# Side-chain edits at a minibinder interface with Elongin-B

The binder covers two neighboring surfaces of Elongin-B: a patch of β-strands with an adjoining loop, and an extended, proline-rich segment near the C-terminus that includes a short helix. The starting design is a helical minibinder of 91 residues that meets them mainly through helices 2 and 3.

Target sequence: MDVFLMIRRHKTTIFTDAKESSTVFELKRIVEGILKRPPEEQRLYKDDQLLDDGKTLGECGFTSQTARPQAPATVGLAFRADDTFEALRIEPFSSPPELPDVMKPQDSGGSANEQAVQ

Starting binder sequence: QSPYEQILELFNQIIDDLEEKLRGSDVPEEQVRQLVRMWRALAREYAAIAGRKLRRGETKLSPREIARLFKEWVIRSFFPDNEEIQRLLRQ

In silico complex, binder last:
């Protein structure tokens, strides 16, 4: 099962997909490929909770139902300076744009969205 | 060609164009590939939803109008507050 993520630090955002069965360490390798910082200099977070390298993304609470392409789940990222990790800090950005109504899943009476007979 | 197929074809053309523009930018190549994979997945999901609404008469928008909404949503969602990249993608 695929999960869709935003990995965010300060003003930086990385979009990626991963398997629900992937480990946090494997996600750090993806970050390394893009931002050129090795996993030992990274901390990944769900909300304020530090994630353990050996846990899967699913064990951390990232599921294909909650981490969707239209609404990726956020993974916080902090880097280590020479001797200490910085505090987790993610710059807010503008309100996300609203999905156009024509693309929203059916949200009213089922009679309008029935496609059962073909 | 079904409404779904019409819309998806237009969405994929938009994605191809966005990909080409990003390859000329400072966005890392690896990020471009990841974004395109995500956009292809969105295109399938949203074209199915929009195609069903068009078939059922729940919208008066044409496939081309639906595609313009998709493009703008993608640009704003995946490059928030990045006016330089947004301008590039809107050319």
């Amino acid at each position: 099962m695929d999960v869709f993520l935003m990995i965010r630090r300060h003003k930086t955002t990385i979009f990626t997909d991963a398997k629900e069965s992937s480990t946090v360490f494997e996600l750090k390798r993806i970050v390394e490929g893009i931002l050129k910082r090795p996993p030992e200099e990274q901390r990944l977070y769900k909300d304020d909770q530090l994630l353990d390298d050996g846990k899967t993304l699913g064990e951390c609470g990232f599921t294909s139902q909650t981490a969707r392409p239209q609404a990726p789940a956020t993974v916080g990222l902090a880097f280590r300076a020479d001797d200490t990790f910085e505090a987790l800090r993610i710059e807010p950005f503008s309100s996300p744009p609203e999905l156009p109504d024509v693309m929203k899943p059916q949200d009213s009476g089922g009679s309008a969205n029935e496609q059962a007979v073909q | 060609q079904s409404p779904y197929e019409q819309i998806l074809e237009l969405f994929n053309q938009i994605i191809d164009d966005l990909e080409e523009k990003l390859r000329g930018s400072d966005v890392p190549e690896e990020q471009v590939r990841q974004l395109v994979r995500m956009w292809r997945a969105l295109a399938r999901e949203y074209a199915a939803i929009a195609g069903r609404k068009l078939r059922r008469g729940e919208t008066k928008l044409s496939p081309r109008e639906i595609a313009r909404l998709f493009k703008e949503w993608v640009i704003r969602s995946f490059f928030p507050d990045n006016e330089e990249i947004q301008r590039l993608l809107r050319q």

Every structure and binding outcome described here is predicted by computation rather than measured. Each mutant is made from, and compared with, the best design so far, called the working design. Elongin-B residues are marked "target"; all others belong to the binder.

## Helices facing the strands and the C-terminal segment

In the mutant F11->K/R37->K/S77->N, the original F11 rests on target M103, R37 forms a salt bridge with target D17, and S77 grazes target F15 and P97. Predicted affinity is lower. K37 preserves the salt bridge and N77 meets target P97, but K11 has no stable partner, so the loss of nonpolar cover for the methionine is a plausible cause.

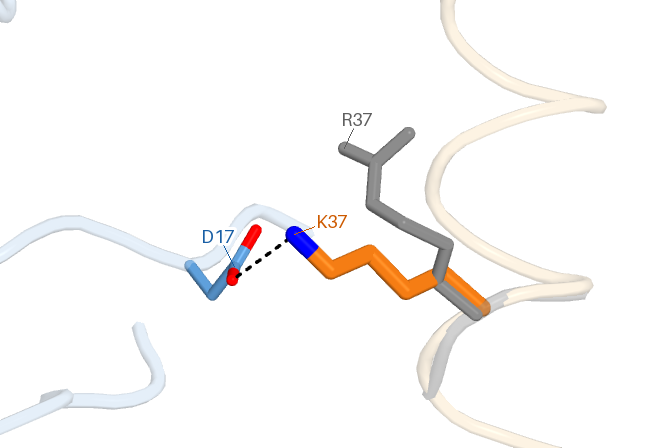
R37->K beside target D17, with the old side chain in gray, the new one in orange and the target in blue. In every panel, a dashed line is a polar contact in that particular model; some don't hold up in repeat predictions, and the text doesn't count them.

I49->V/R76->S/F78->D alters an isoleucine lying against target M103 and P105, an arginine against target P97, and a phenylalanine against target F15. This mutant is a far poorer predicted binder and cannot be placed reliably on the target. All three side chains shrink, and a carboxylate beside target F15 may be especially costly.

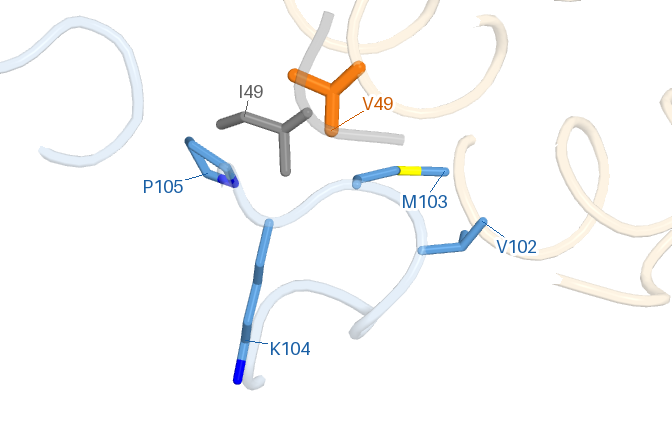
I49->V with target V102, M103, K104 and P105.

Q31 touches target I14 and hydrogen-bonds to the backbone of target F15, while I66 contacts target V102. Changing them by Q31->I/I66->L is computed to be highly unfavorable. No dependable binding geometry emerges, so the cost could lie in either the lost amide or the altered branching at position 66.

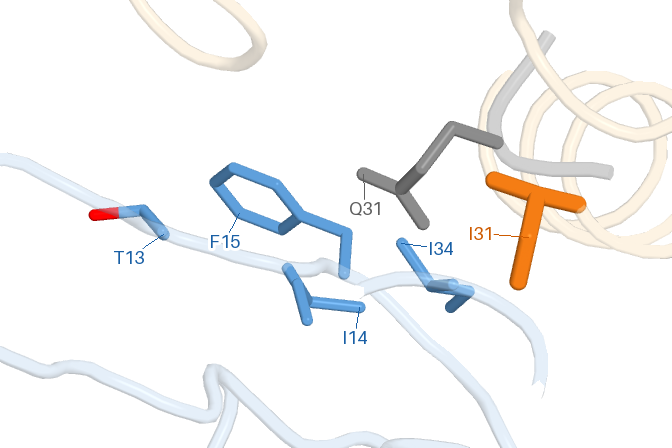
Q31->I with target T13, I14, F15 and I34.

M38->F/Y46->L replaces two helix 2 residues: M38, which sits on target F4 and F15, and Y46, which meets target Q70, L99 and M103. Predicted affinity is much higher, and the mutant becomes the working design. F38 keeps the methionine's partners and adds target T16, P69 and P72, suggesting that its ring fills the space between strands and loop. L46 retains target L99 and M103. The gain comes although Q31 loses its hold on target I14 and F15.

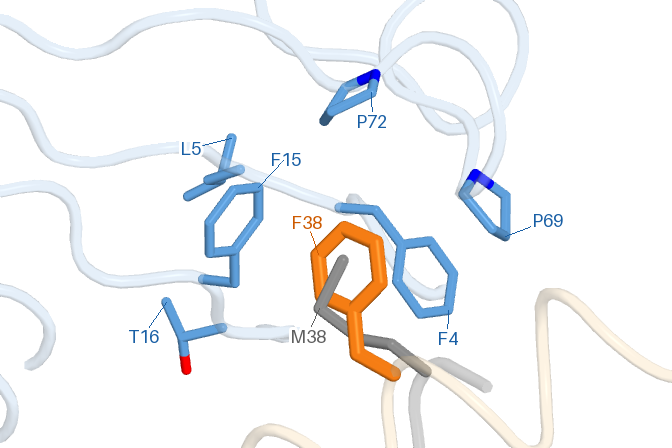
M38->F among target F4, F15, T16, P69 and P72.

Q31 now lies against target I34, and the loop residue T59 against target V102. With Q31->L/T59->I, the design is expected to be a much weaker binder. I59 keeps its contact, whereas L31 only brushes target I34. That small change hardly explains so large an effect, though both mutants with an aliphatic residue at position 31 fare badly.

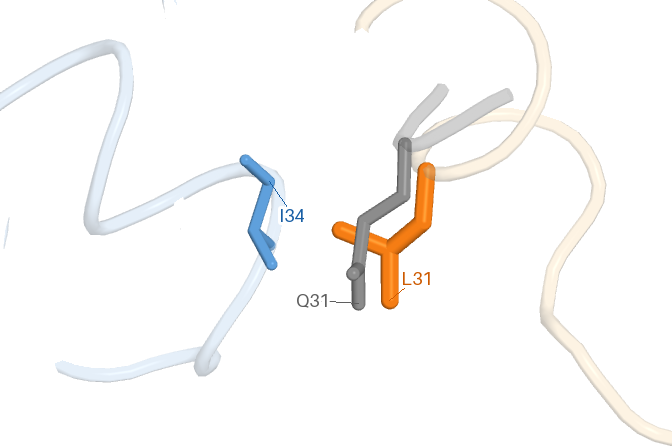
Q31->L next to target I34.

F70->R/F78->L removes two rings from helix 3, which contact target M103 and F15, respectively. Predicted affinity is far lower, and the binder's placement becomes uncertain. Introducing charge beside the methionine, reducing cover of the target phenylalanine, or both could be responsible.

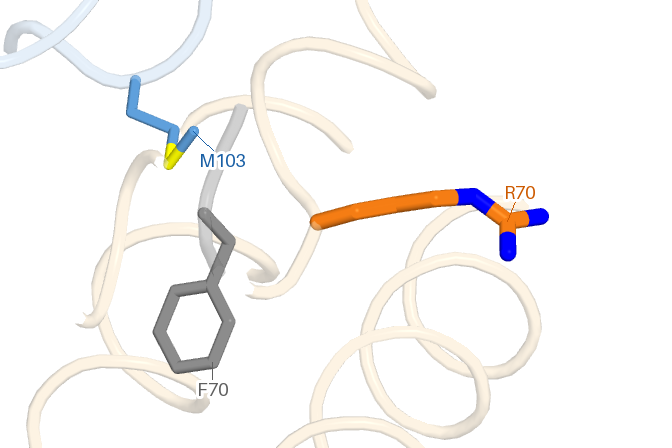
F70->R near target M103, with the mutant superimposed on the working design's pose.

F38->M/N82->D/I85->L restores methionine where the ring spans the target's strands and loop, and changes two residues that lack steady target contact. The combination is computed to be unfavorable. M38 reaches target F4, F15 and T16 but not P69 or P72, and Q31 regains its backbone hydrogen bond. The ring's longer reach probably matters, although the other edits could affect the binder's fold.

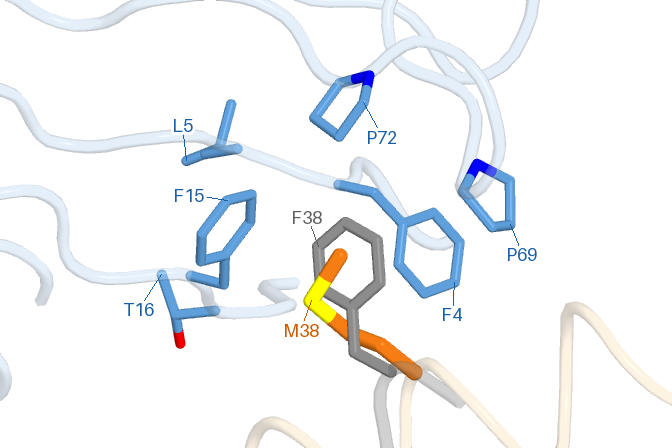
F38->M with target F4, F15, T16, P69 and P72.

W73 lies along target P97, L99 and P100, and D81 hydrogen-bonds to target S94. W73->N/D81->L leaves predicted affinity about the same and is not kept. Of the tryptophan's partners, N73 retains only target P100, while L81 finds target K11. Either the old contacts contribute little or the new one offsets their loss.

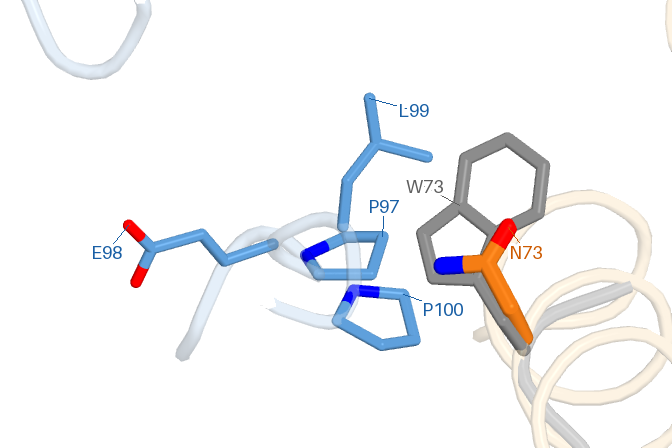
W73->N along target P97, E98, L99 and P100.

F11->V/A41->I shrinks the residue touching target M103 and enlarges an alanine set against target F4 and P69. The result is a poorer predicted binder. V11 loses its contact, I41 keeps only target F4, and E45 parts from target P69 and Q70. Extra bulk at position 41 may push helix 2 away from the target loop, and the missing F11 ring may also count.

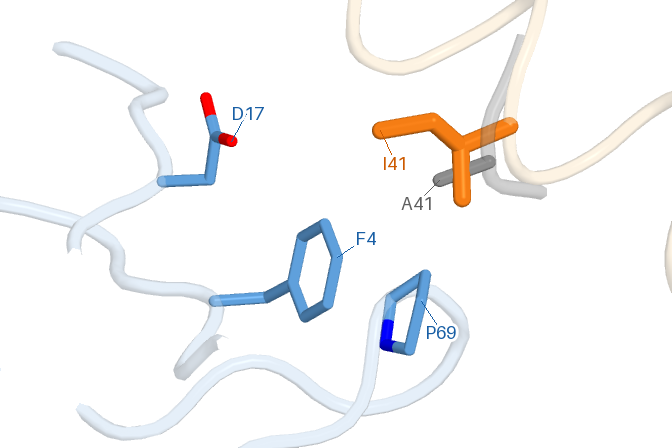
A41->I with target F4, D17 and P69.

F38->V/E45->F changes both the ring between the target's strands and loop and a glutamate that pairs with target R68, touches target P69 and hydrogen-bonds to target Q70. A much weaker binder is expected. V38 reaches only target F4 and T16, and F45 only target Q70. Valine is probably too short for this space, and phenylalanine cannot replace a salt bridge.

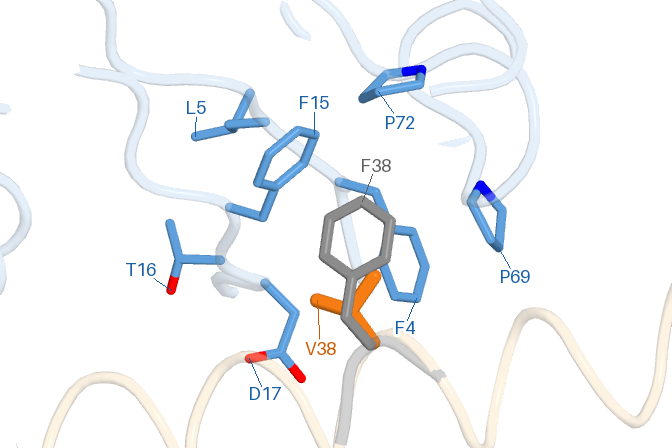
F38->V among target F4, F15, T16, P69 and P72.

## The binder's loops and the helices beside them

T59->V/W73->Y edits the threonine on target V102 and the tryptophan on target P97, L99 and P100. The pair is computed to be favorable and is carried forward. Y73 keeps all three partners and adds target E98, V59 stays on target V102, and E58 gains a hydrogen bond to target Q106. Exchanging threonine's hydroxyl for a methyl may suit the target valine, and the smaller ring may fit the extended chain well, but the two effects are not separated.

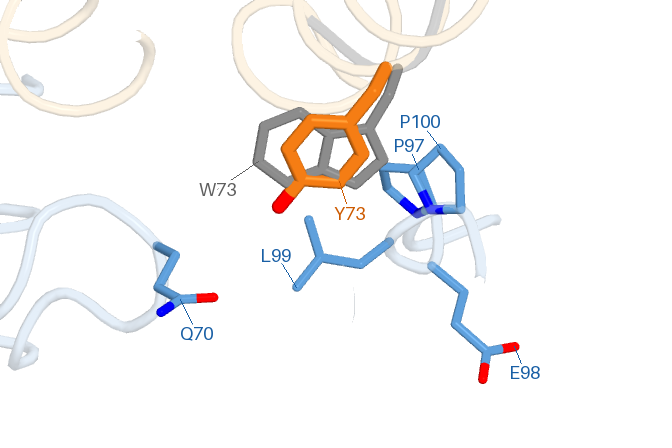
W73->Y with target Q70 and P97 through P100.

R56 skims target Q106, and L69 rests on target P100. After R56->I/L69->I, predicted affinity is essentially unchanged, so the working design stands. I56 makes no lasting contact, and I69 adds target V102. Y73 and R76 lose target P97 as S77 picks it up, so gains and losses may cancel.

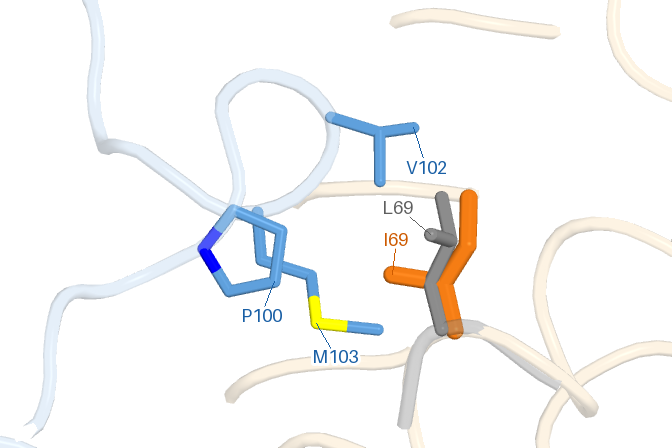
L69->I with target P100, V102 and M103.

L42->Q/E45->F replaces the leucine on target P69 and Q70 and the glutamate on target R68 and P69. This mutant is a far poorer predicted binder. Q42 hydrogen-bonds to the backbone of target P69 and F45 leans on target Q70, but the salt bridge disappears. Both F45 mutants share that loss, which points to the charge pair without isolating it.

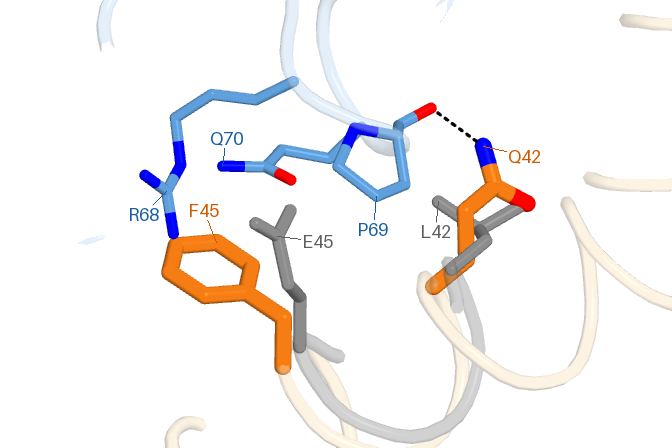
L42->Q/E45->F facing target R68, P69 and Q70.

In Q34->R/E58->L/L61->E, the original Q34 lies loosely near target I14, F15, T16, I30 and I34; E58 hydrogen-bonds to target Q106; and L61 contacts target V102. Predicted affinity is higher, and all three edits enter the working design. R34 hydrogen-bonds to target T16 and lies against target I30, L58 rests on target Q106, and F70 regains contact with target M103. Arginine's long chain and polar tip plausibly help outweigh the faint contact that E61 has with target V102.

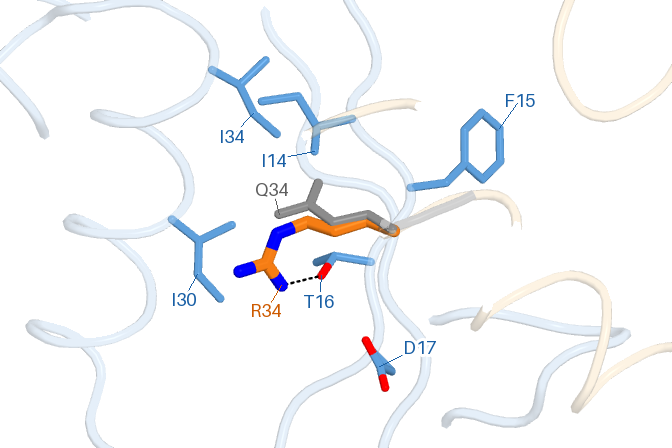
Q34->R with target T16, I30 and their neighbors.

L58->M/L69->P exchanges the leucines on target Q106 and P100. The computed effect is roughly neutral, and neither edit is retained. M58 only grazes its partner, while P69 still meets target P100. Proline usually strains a helix, and the contacts do not explain why it is tolerated here.

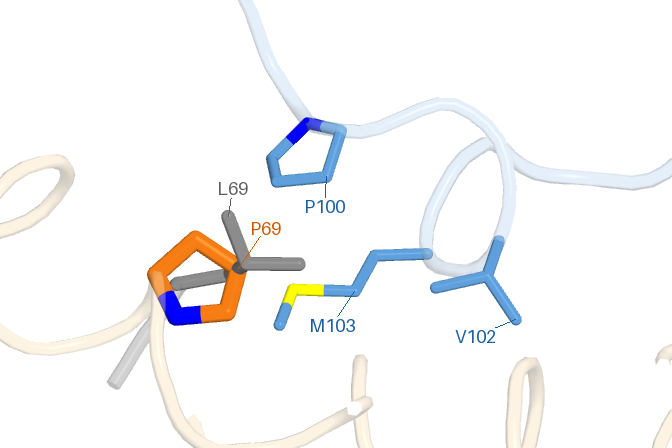
L69->P with target P100, V102 and M103.

S77->M/D81->S changes a serine at the fringe of target F15 and P97 and the aspartate hydrogen-bonded to target S94. Predicted affinity shows little change, and the mutant is set aside. M77 settles against target P97 while S81 loses the hydrogen bond, possibly an even trade.

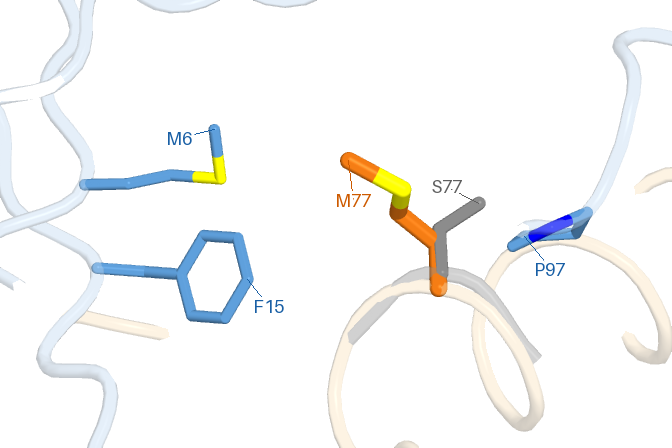
S77->M with target M6, F15 and P97.

## The interface as a whole

The best design carries Q34->R/M38->F/Y46->L/E58->L/T59->V/L61->E/W73->Y. It is expected to be a much stronger binder than the starting design, and its interface is predicted with confidence.

Final binder sequence: QSPYEQILELFNQIIDDLEEKLRGSDVPEEQVRRLVRFWRALARELAAIAGRKLRRGLVKESPREIARLFKEYVIRSFFPDNEEIQRLLRQ

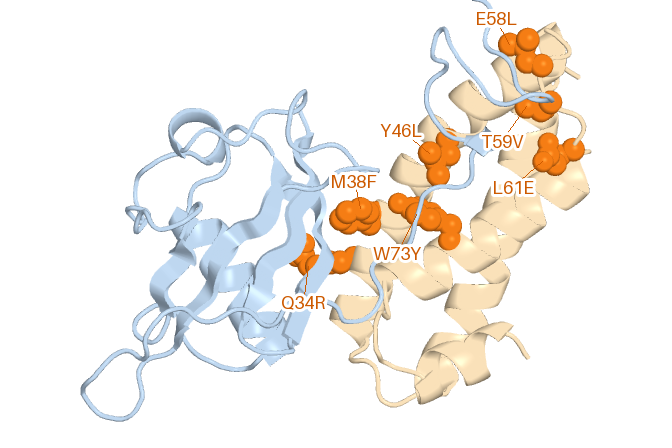
The final complex, with the target in pale blue, the binder in pale orange and side chains that differ from the start as orange spheres.

On the target's strands and adjoining loop, the predictions favor an aromatic ring at binder position 38, a small residue at 41, leucine at 42 and phenylalanine at 78. Polar side chains surround this core: E45 for target R68, a positive charge at 37 for target D17, and R34 for target T16. Along the C-terminal segment, they favor nonpolar residues at 46, 49, 59, 66 and 70 around target L99, V102 and M103, with Y73 on the prolines and K53 bonding to the target backbone.

Positions 69, 77 and 81 appear more tolerant. The predictions disfavor charge at 11, 70 or 78, an aliphatic residue at 31, a smaller side chain at 38, added bulk at 41 and loss of the acid at 45. Because every mutant combines edits, each of these preferences remains an inference.